Redesigning a helical minibinder against a betaproteobacterial ATP-binding protein

Target sequence: MHWRIFCECAQDRNVIFYYEGYFSQTIIAAVSDAVKMRTEQVGAANTTRRKLFSSFIEMTQNIIHYSVDAYVTQDNRQFNNEVRHGSICISTQAGRFYLHCANPVNAAVAHQLQQKLEHLRSLTIDDIKREYKRTLRSETPDDSKGAGLGLLTVARDASAPLEFEFTPIENSDHMLFYLKATI

Starting binder sequence: SRERRRRLIREAKFLLEMLRDALEEAKEVIEISAERIRDILNKLRRGEMSREEAERRLERVIRQMKRHLERIIRKIRIIVKLLKKVIRELLQ

A model of the two together, with the target as the first chain:
Amino acid sequence: MHWRIFCECAQDRNVIFYYEGYFSQTIIAAVSDAVKMRTEQVGAANTTRRKLFSSFIEMTQNIIHYSVDAYVTQDNRQFNNEVRHGSICISTQAGRFYLHCANPVNAAVAHQLQQKLEHLRSLTIDDIKREYKRTLRSETPDDSKGAGLGLLTVARDASAPLEFEFTPIENSDHMLFYLKATI
Amino acid sequence: SRERRRRLIREAKFLLEMLRDALEEAKEVIEISAERIRDILNKLRRGEMSREEAERRLERVIRQMKRHLERIIRKIRIIVKLLKKVIRELLQ
């Protein structure tokens, strides 16, 4: 890809922030600071800024939770499950903000996420609020669905249903997971 | 400058509102968890549930509550870290 074409695409979509790499709690905090400043600079309303900031945090925490690509430490060759690879992009158009994230997942996680996201897509905002409370009251022991509260929070704050896609990764059992939130 | 100070105060207010929102999330988790615990203890008291079943369900409620709170606490830590930075800049 010619670099000029990449720059033109980013400008055409009004990309205000992009990060690709390993996410840790320290990285998320530093990136959160940049996102906070960028949303103020582009003049977002405070309610929109709060939803965008909250959704950014939830979506980056989900990268750490779901990404199969854990950082390998150099000194002891161990996977650090608290540091995971992914990407996030924030763009704006016509008064709306878009968060796009991507990370690799294994097939089992892809299946679980697809079921959760298809269910969320069928819900109204009131249904999502009830689903949040029902998840808190759930007698079913499934702690991986506790991470679904982050997705429920993002879906509640979004102005449109969450969009998602899974694509195969060449020469791998893993899928690339894409998620888009409109705020 | 006066404009810099006004901007930093606005940023602090924004972060405090984010913190309030996160604390309301935590309050809801605690309230629902307390409701579930109360229901279990009431059923145990009325003989509608064995002690062993009550212990198992209580352990589950507490474990789930801790996980939900940990998610919210991670968000709070980010907000507080940014707020400390803003306050440090205001004091310069």
């Amino acid at each position: 890809m010619h670099w000029r074409i990449f720059c033109e695409c980013a400008q055409d979509r009004n990309v205000i922030f992009y990060y690709e790499g390993y996410f840790s709690q320290t990285i998320i905090a530093a990136v959160s600071d940049a996102v906070k400043m960028r949303t103020e600079q582009v003049g977002a309303a405070n309610t929109t800024r709060r939803k965008l900031f909250s959704s950014f945090i939830e979506m980056t925490q989900n990268i750490i939770h779901y990404s199969v690509d854990a950082y390998v430490t150099q000194d002891n060759r161990q996977f650090n499950n608290e540091v995971r690879h992914g990407s996030i992009c924030i763009s704006t158009q016509a008064g709306r903000f878009y968060l796009h994230c991507a990370n690799p997942v294994n097939a089992a996680v892809a299946h679980q996420l697809q079921q959760k996201l298809e269910h969320l897509r069928s819900l109204t905002i009131d249904d999502i609020k009830r689903e949040y409370k029902r998840t808190l009251r759930s007698e079913t022991p499934d702690d991986s669905k506790g991470a679904g509260l982050g997705l429920l929070t993002v879906a509640r704050d979004a102005s449109a249903p969450l969009e998602f896609e899974f694509t195969p990764i060449e020469n791998s059992d893993h899928m690339l997971f894409y998620l888009k939130a409109t705020i | 400058s006066r404009e810099r100070r006004r901007r930093l105060i606005r940023e602090a207010k924004f972060l405090l509102e984010m913190l309030r929102d996160a604390l309301e999330e935590a309050k809801e988790v605690i309230e629902i968890s307390a409701e579930r615990i109360r229901d279990i203890l009431n059923k145990l008291r009325r003989g509608e549930m064995s002690r062993e079943e009550a212990e198992r369900r209580l352990e589950r409620v507490i474990r789930q509550m801790k996980r939900h709170l940990e998610r919210i606490i991670r968000k709070i830590r980010i907000i507080v870290k940014l707020l400390k930075k803003v306050i440090r800049e205001l004091l310069q």

The site on this ATP-binding protein combines helical surfaces, around Phe53, Glu58 and Leu136, with a loop running from Ser138 to Gly146. The 92-residue binder meets it with two helices. All structures and binding effects described here come from prediction, not experiment. Each design modifies the baseline, meaning the best design so far. Residues belong to the binder unless assigned to the target.

The first change is p.Glu28Leu, in helix 1, where the glutamate lies against target Tyr132 and Lys133. The calculation favors it, making it the baseline. Leucine contacts target Tyr132 and Leu136, and neighboring Glu25 gains a hydrogen bond to that tyrosine. A nonpolar side chain plausibly suits this hydrophobic patch.

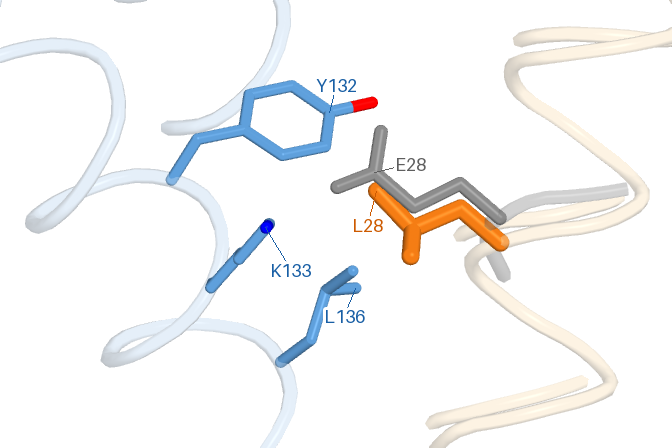
The p.Glu28Leu change beside target Tyr132, Lys133 and Leu136, with the old side chain gray, the new one orange and target residues blue. Only one of the repeated predictions is pictured each time, with dashes for its possible hydrogen bonds; the description keeps to bonds found in a majority of the models.

In helix 2, p.Gln64Lys/p.Arg67Ser replaces residues resting on target Lys145 and Asp142, respectively. The calculation is indifferent, and the baseline stays. Lys64 forms a salt bridge with target Asp142, and both new residues hydrogen-bond to the target backbone. These exposed bonds may gain little over bonds to water.

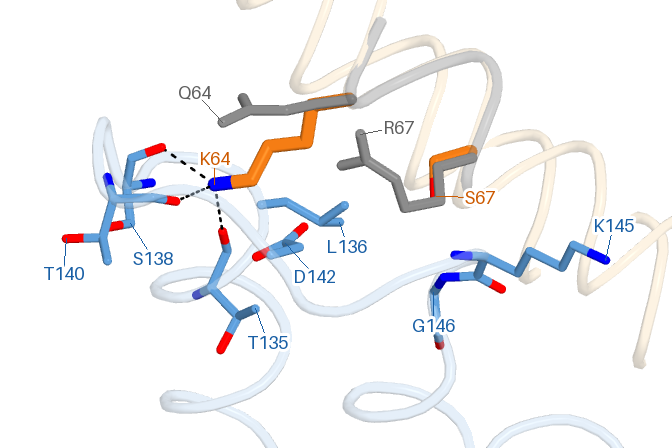
The p.Gln64Lys/p.Arg67Ser changes near target Thr135, Ser138, Thr140, Asp142, Lys145 and Gly146.

Ile32 sits against target Lys133, Leu136 and Arg137. The change p.Ile32Met is disfavored and dropped. Methionine keeps the latter two contacts but loses the lysine, while Glu25 leaves target Tyr132. The compact, branched isoleucine probably fits better than a flexible chain.

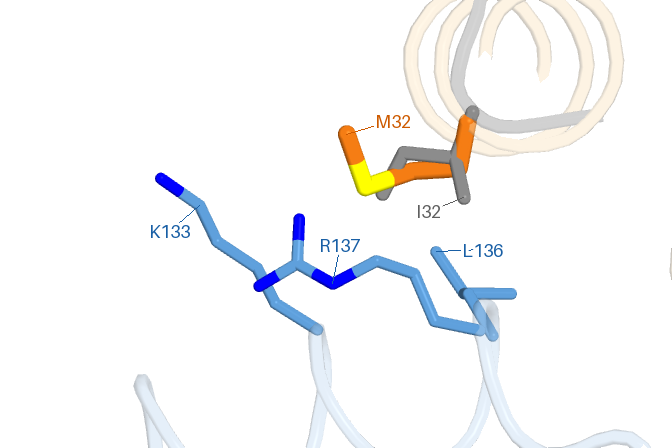
The p.Ile32Met change with target Lys133, Leu136 and Arg137.

Next is p.Arg67Gln/p.His68Tyr. The arginine touches target Asp142, and the histidine touches target Leu136, Lys145 and Leu149. This pair is favored by the calculation and joins the baseline. Gln67 rests on target Lys145, and Tyr68 on target Leu136, Gly146 and Leu149. The larger ring may cover the leucines better, although neither change is tested alone.

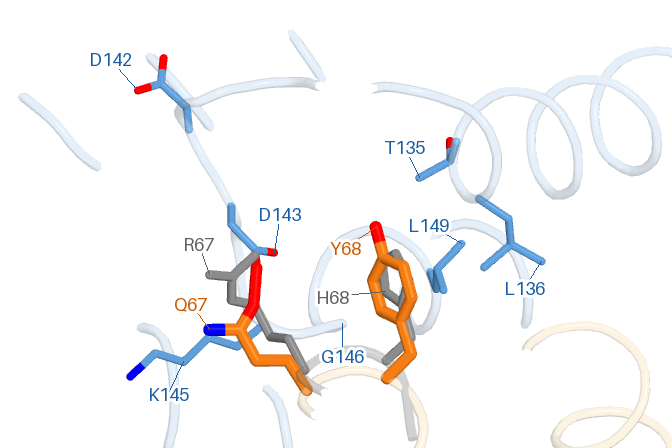
The p.Arg67Gln/p.His68Tyr changes among target Leu136, Asp142, Lys145, Gly146 and Leu149.

The design p.Glu25Gln/p.Leu28Met/p.Glu35Tyr/p.Gln64Met spans both helices. Glu25 lies near the like charge of target Glu58, Leu28 contacts target Tyr132 and Leu136, Glu35 pairs with target Arg137, and Gln64 grazes the target loop. The calculation disfavors the set, so it is discarded. Met28 adds target Lys133 and Met64 reaches target Pro141, but Gln25 makes only glancing contact and Tyr35 finds no stable partner. Losing the Glu35 salt bridge is one possible cost.

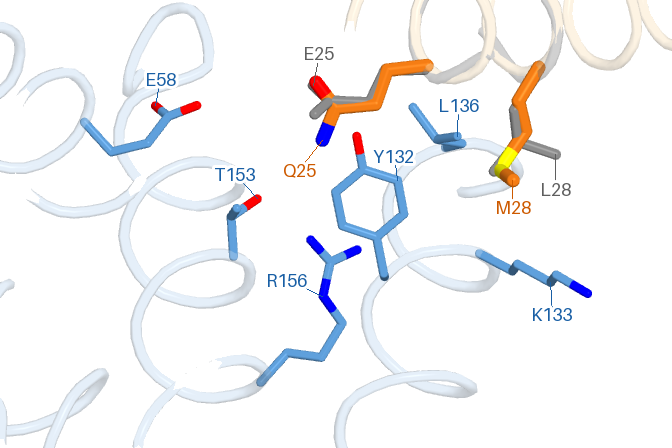
The p.Glu25Gln and p.Leu28Met changes near target Glu58, Tyr132, Lys133, Leu136 and Arg156.

In p.Glu17Trp/p.Leu28Thr/p.Ile32Tyr/p.Arg71His, the outgoing Glu17 pairs with target Arg50, and Leu28 and Ile32 flank target Leu136. Arg71 bonds to target Glu58, Asn62 and the Gly146 backbone. The result is strongly disfavored, leaving the baseline in place. Trp17 lies against target Asn46, Thr47 and Arg50, and Tyr32 keeps the isoleucine's partners. Thr28 hardly reaches the target, however, and of the arginine's polar links His71 retains only a hydrogen bond to target Glu58. Lost packing and lost charge pairing may both contribute.

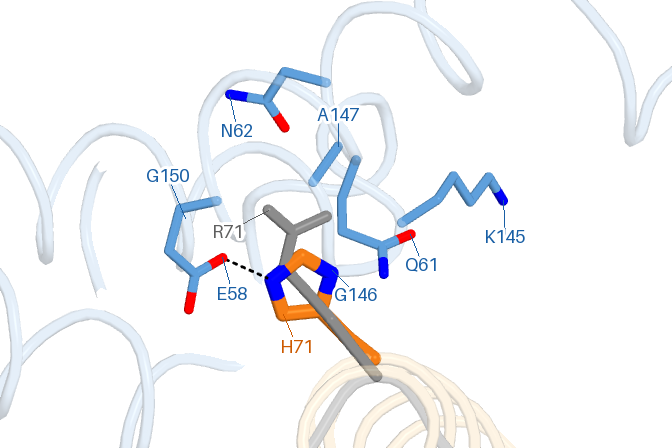
The p.Arg71His change with target Glu58, Asn62 and Gly146.

The design p.Arg60Met/p.Arg71Lys alters the arginines paired with target Glu139 and Glu58, respectively. It is disfavored by the calculation and not kept. Met60 trades its salt bridge for contact with target Pro141. Lys71 keeps its bridge but loses the hydrogen bonds to target Asn62 and the backbone. Arginine's broad guanidinium group may join partners that neither lysine nor histidine can, though the change at 60 could share the cost.

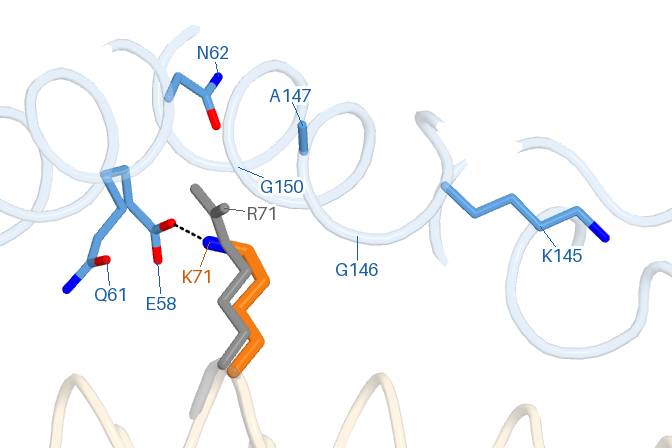
The p.Arg71Lys change with target Glu58, Asn62 and Gly146.

Smaller side chains enter with p.Met18Val/p.Glu25Asp/p.Ile78Val/p.Leu82Val. Met18 touches target Arg50, Phe53 and Ser54, and Glu25 is still near target Glu58. Ile78 contacts target Ile28, Ala29 and Ile57, and Leu82 contacts target Ser32, Asp33, Lys36 and Phe53. The calculation favors the combination, and all four changes enter the baseline. Asp25 forms a salt bridge with target Arg156. Val78 keeps its partners, Val18 loses target Ser54, and Val82 loses target Ser32 and Phe53, while Leu15 and Lys75, respectively, gain contact with target Phe53 and Ser54. Exchanging repulsion for attraction at 25 could explain the gain, as could closer seating of the helices.

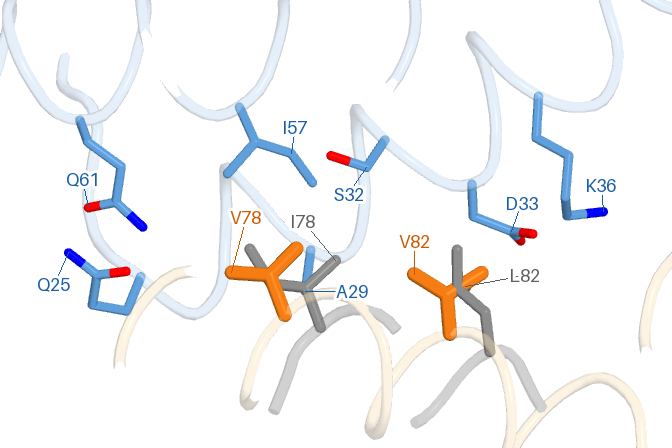
The p.Ile78Val and p.Leu82Val changes facing target Ala29, Ser32, Asp33, Lys36 and Ile57.

Leu28 now touches target Tyr132, Lys133 and Leu136. Reverting it with p.Leu28Glu is neither favored nor disfavored, and leucine stays. The glutamate contacts target Leu136 and forms a salt bridge with target Lys133, not seen in the starting design. That bridge may offset the lost tyrosine contact, so leucine's earlier advantage seems to depend on its surroundings.

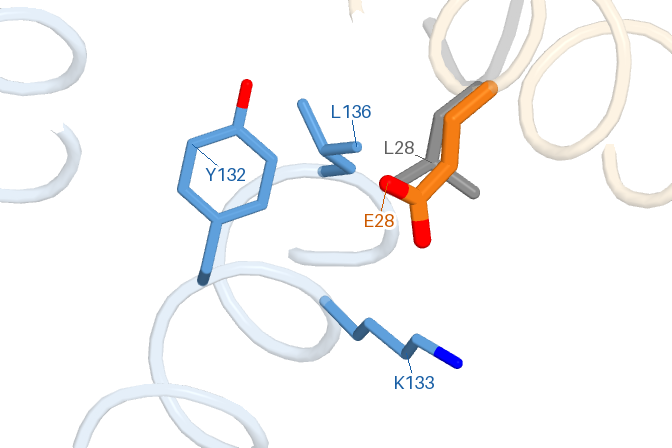
The p.Leu28Glu change beside target Tyr132, Lys133 and Leu136.

The change p.Glu11Lys reverses a charge that pairs with target Lys36 and Arg49 but lies close to target Glu40. The calculation shows no clear preference, so Glu11 remains. Lysine pairs with target Asp33 instead. This mixed patch apparently offers a partner for either charge.

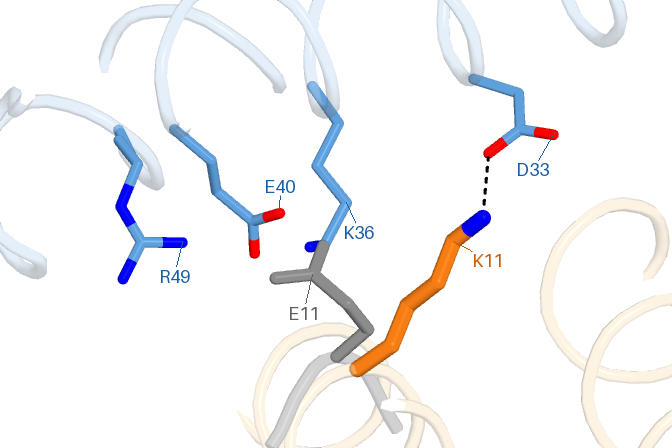
The p.Glu11Lys change among target Asp33, Lys36, Glu40 and Arg49.

With p.Glu17Gln/p.Asp25Ile/p.Ile32Tyr/p.Val78Thr, the acids paired with target Arg50 and Arg156 are replaced, along with the residues covering target Leu136 and Ile57. The calculation strongly disfavors this design, and it is set aside. Both salt bridges vanish, Tyr32 loses target Lys133, and Thr78 loses target Ile57. Leu28 also loses its contacts, perhaps displaced by the bulky tyrosine, although no single change can be blamed.

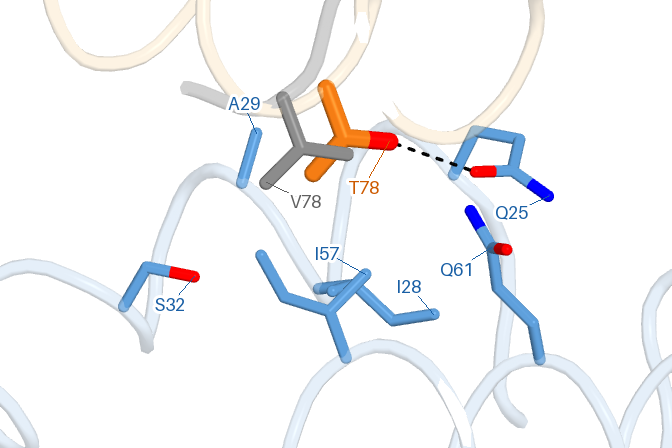
The p.Val78Thr change facing target Ile28, Ala29 and Ile57.

Phe14 lies among target Lys36, Arg49, Arg50 and Phe53. Enlarging it with p.Phe14Trp leaves predicted binding about level, and the baseline holds. Tryptophan keeps those partners and adds target Asn46, which loses its hydrogen bond to Glu17. Either ring seems able to cover this surface.

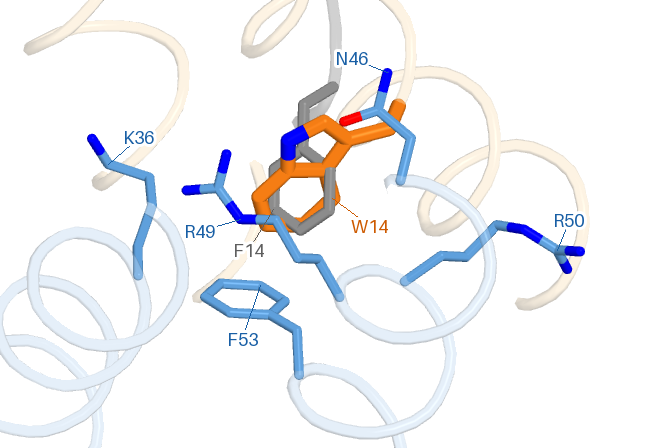
The p.Phe14Trp change with target Lys36, Asn46, Arg49, Arg50 and Phe53.

Another reversion, p.Val78Ile, alters the residue against target Ile28, Ala29 and Ile57. The calculation treats the two about equally, and valine is retained. Isoleucine adds contact with target Gln25. The earlier gain from four changes therefore probably owes little to shortening this side chain.

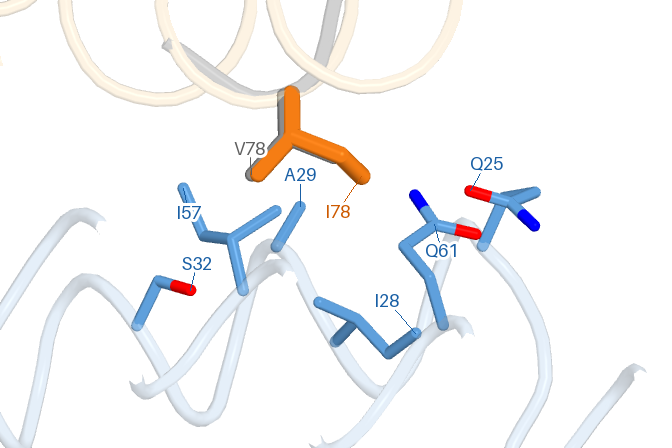
The p.Val78Ile change near target Gln25, Ile28, Ala29 and Ile57.

The design p.Arg57Glu/p.Ile72Phe/p.Lys75Gln/p.Val86Leu lies entirely in helix 2. Arg57 and Lys75 pair with target Glu139 and Glu58, respectively, while Ile72 and Val86 only brush the target. It is heavily disfavored and goes no further. Phe72 contacts target Leu149, and Leu86 has no steady partner. Gln75 still bonds to target Ser54 but loses the salt bridge, and Glu57 puts a like charge beside target Glu139. Removing positive charge opposite these acids is a likely cause.

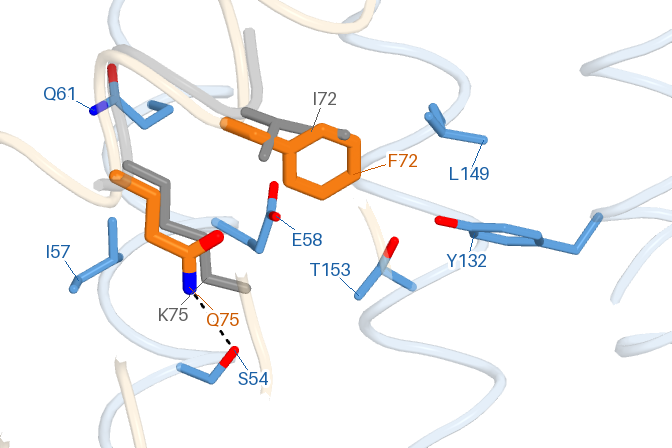
The p.Ile72Phe and p.Lys75Gln changes near target Ser54, Ile57, Glu58 and Leu149.

In p.Arg7Lys/p.Val18Pro, the outgoing arginine rests on target Glu40, and the valine on target Arg50 and Phe53. The calculation registers little difference, and the baseline stands. Lys7 forms a salt bridge with target Glu40, while Pro18 touches only target Phe53, which Phe14 no longer reaches. Proline usually strains a helix, and the contacts do not clearly explain its tolerance here.

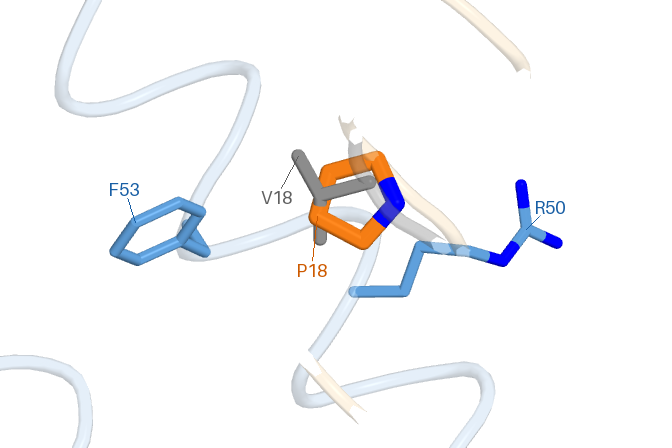
The p.Val18Pro change beside target Arg50 and Phe53.

The best design is p.Met18Val/p.Glu25Asp/p.Glu28Leu/p.Arg67Gln/p.His68Tyr/p.Ile78Val/p.Leu82Val. The calculation favors it over the start by a wide margin and models its interface confidently.

Final binder sequence: SRERRRRLIREAKFLLEVLRDALEDAKLVIEISAERIRDILNKLRRGEMSREEAERRLERVIRQMKQYLERIIRKIRVIVKVLKKVIRELLQ

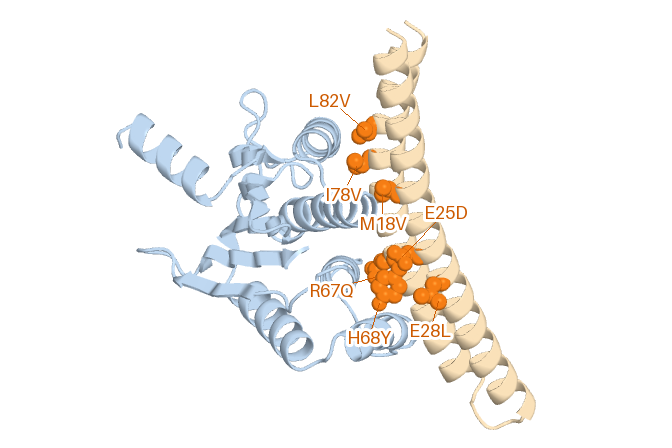
The final complex, with the target pale blue, the binder pale orange and side chains that differ from the start shown as orange spheres.

The predictions favor nonpolar cover for the target's hydrophobic patches: Ile32 and Tyr68 around target Leu136, an aromatic residue at 14 against target Phe53, and valine or isoleucine at 78 against target Ile57. Small valines suffice at 18 and 82. Position 28 takes leucine, or glutamate when it can pair with target Lys133, and position 11 accepts either charge.

Around these patches, the favored design matches charges. Glu17, Asp25 and Glu35 face target Arg50, Arg156 and Arg137. Arg71 and Lys75 hold target Glu58, and Arg57 meets target Glu139. The predictions argue against methionine at 32 and, from combined changes only, against tyrosine there, threonine at 28 or 78, replacing Arg71, and removing those charge pairs. Extra hydrogen bonds to the target loop bring no predicted gain by themselves.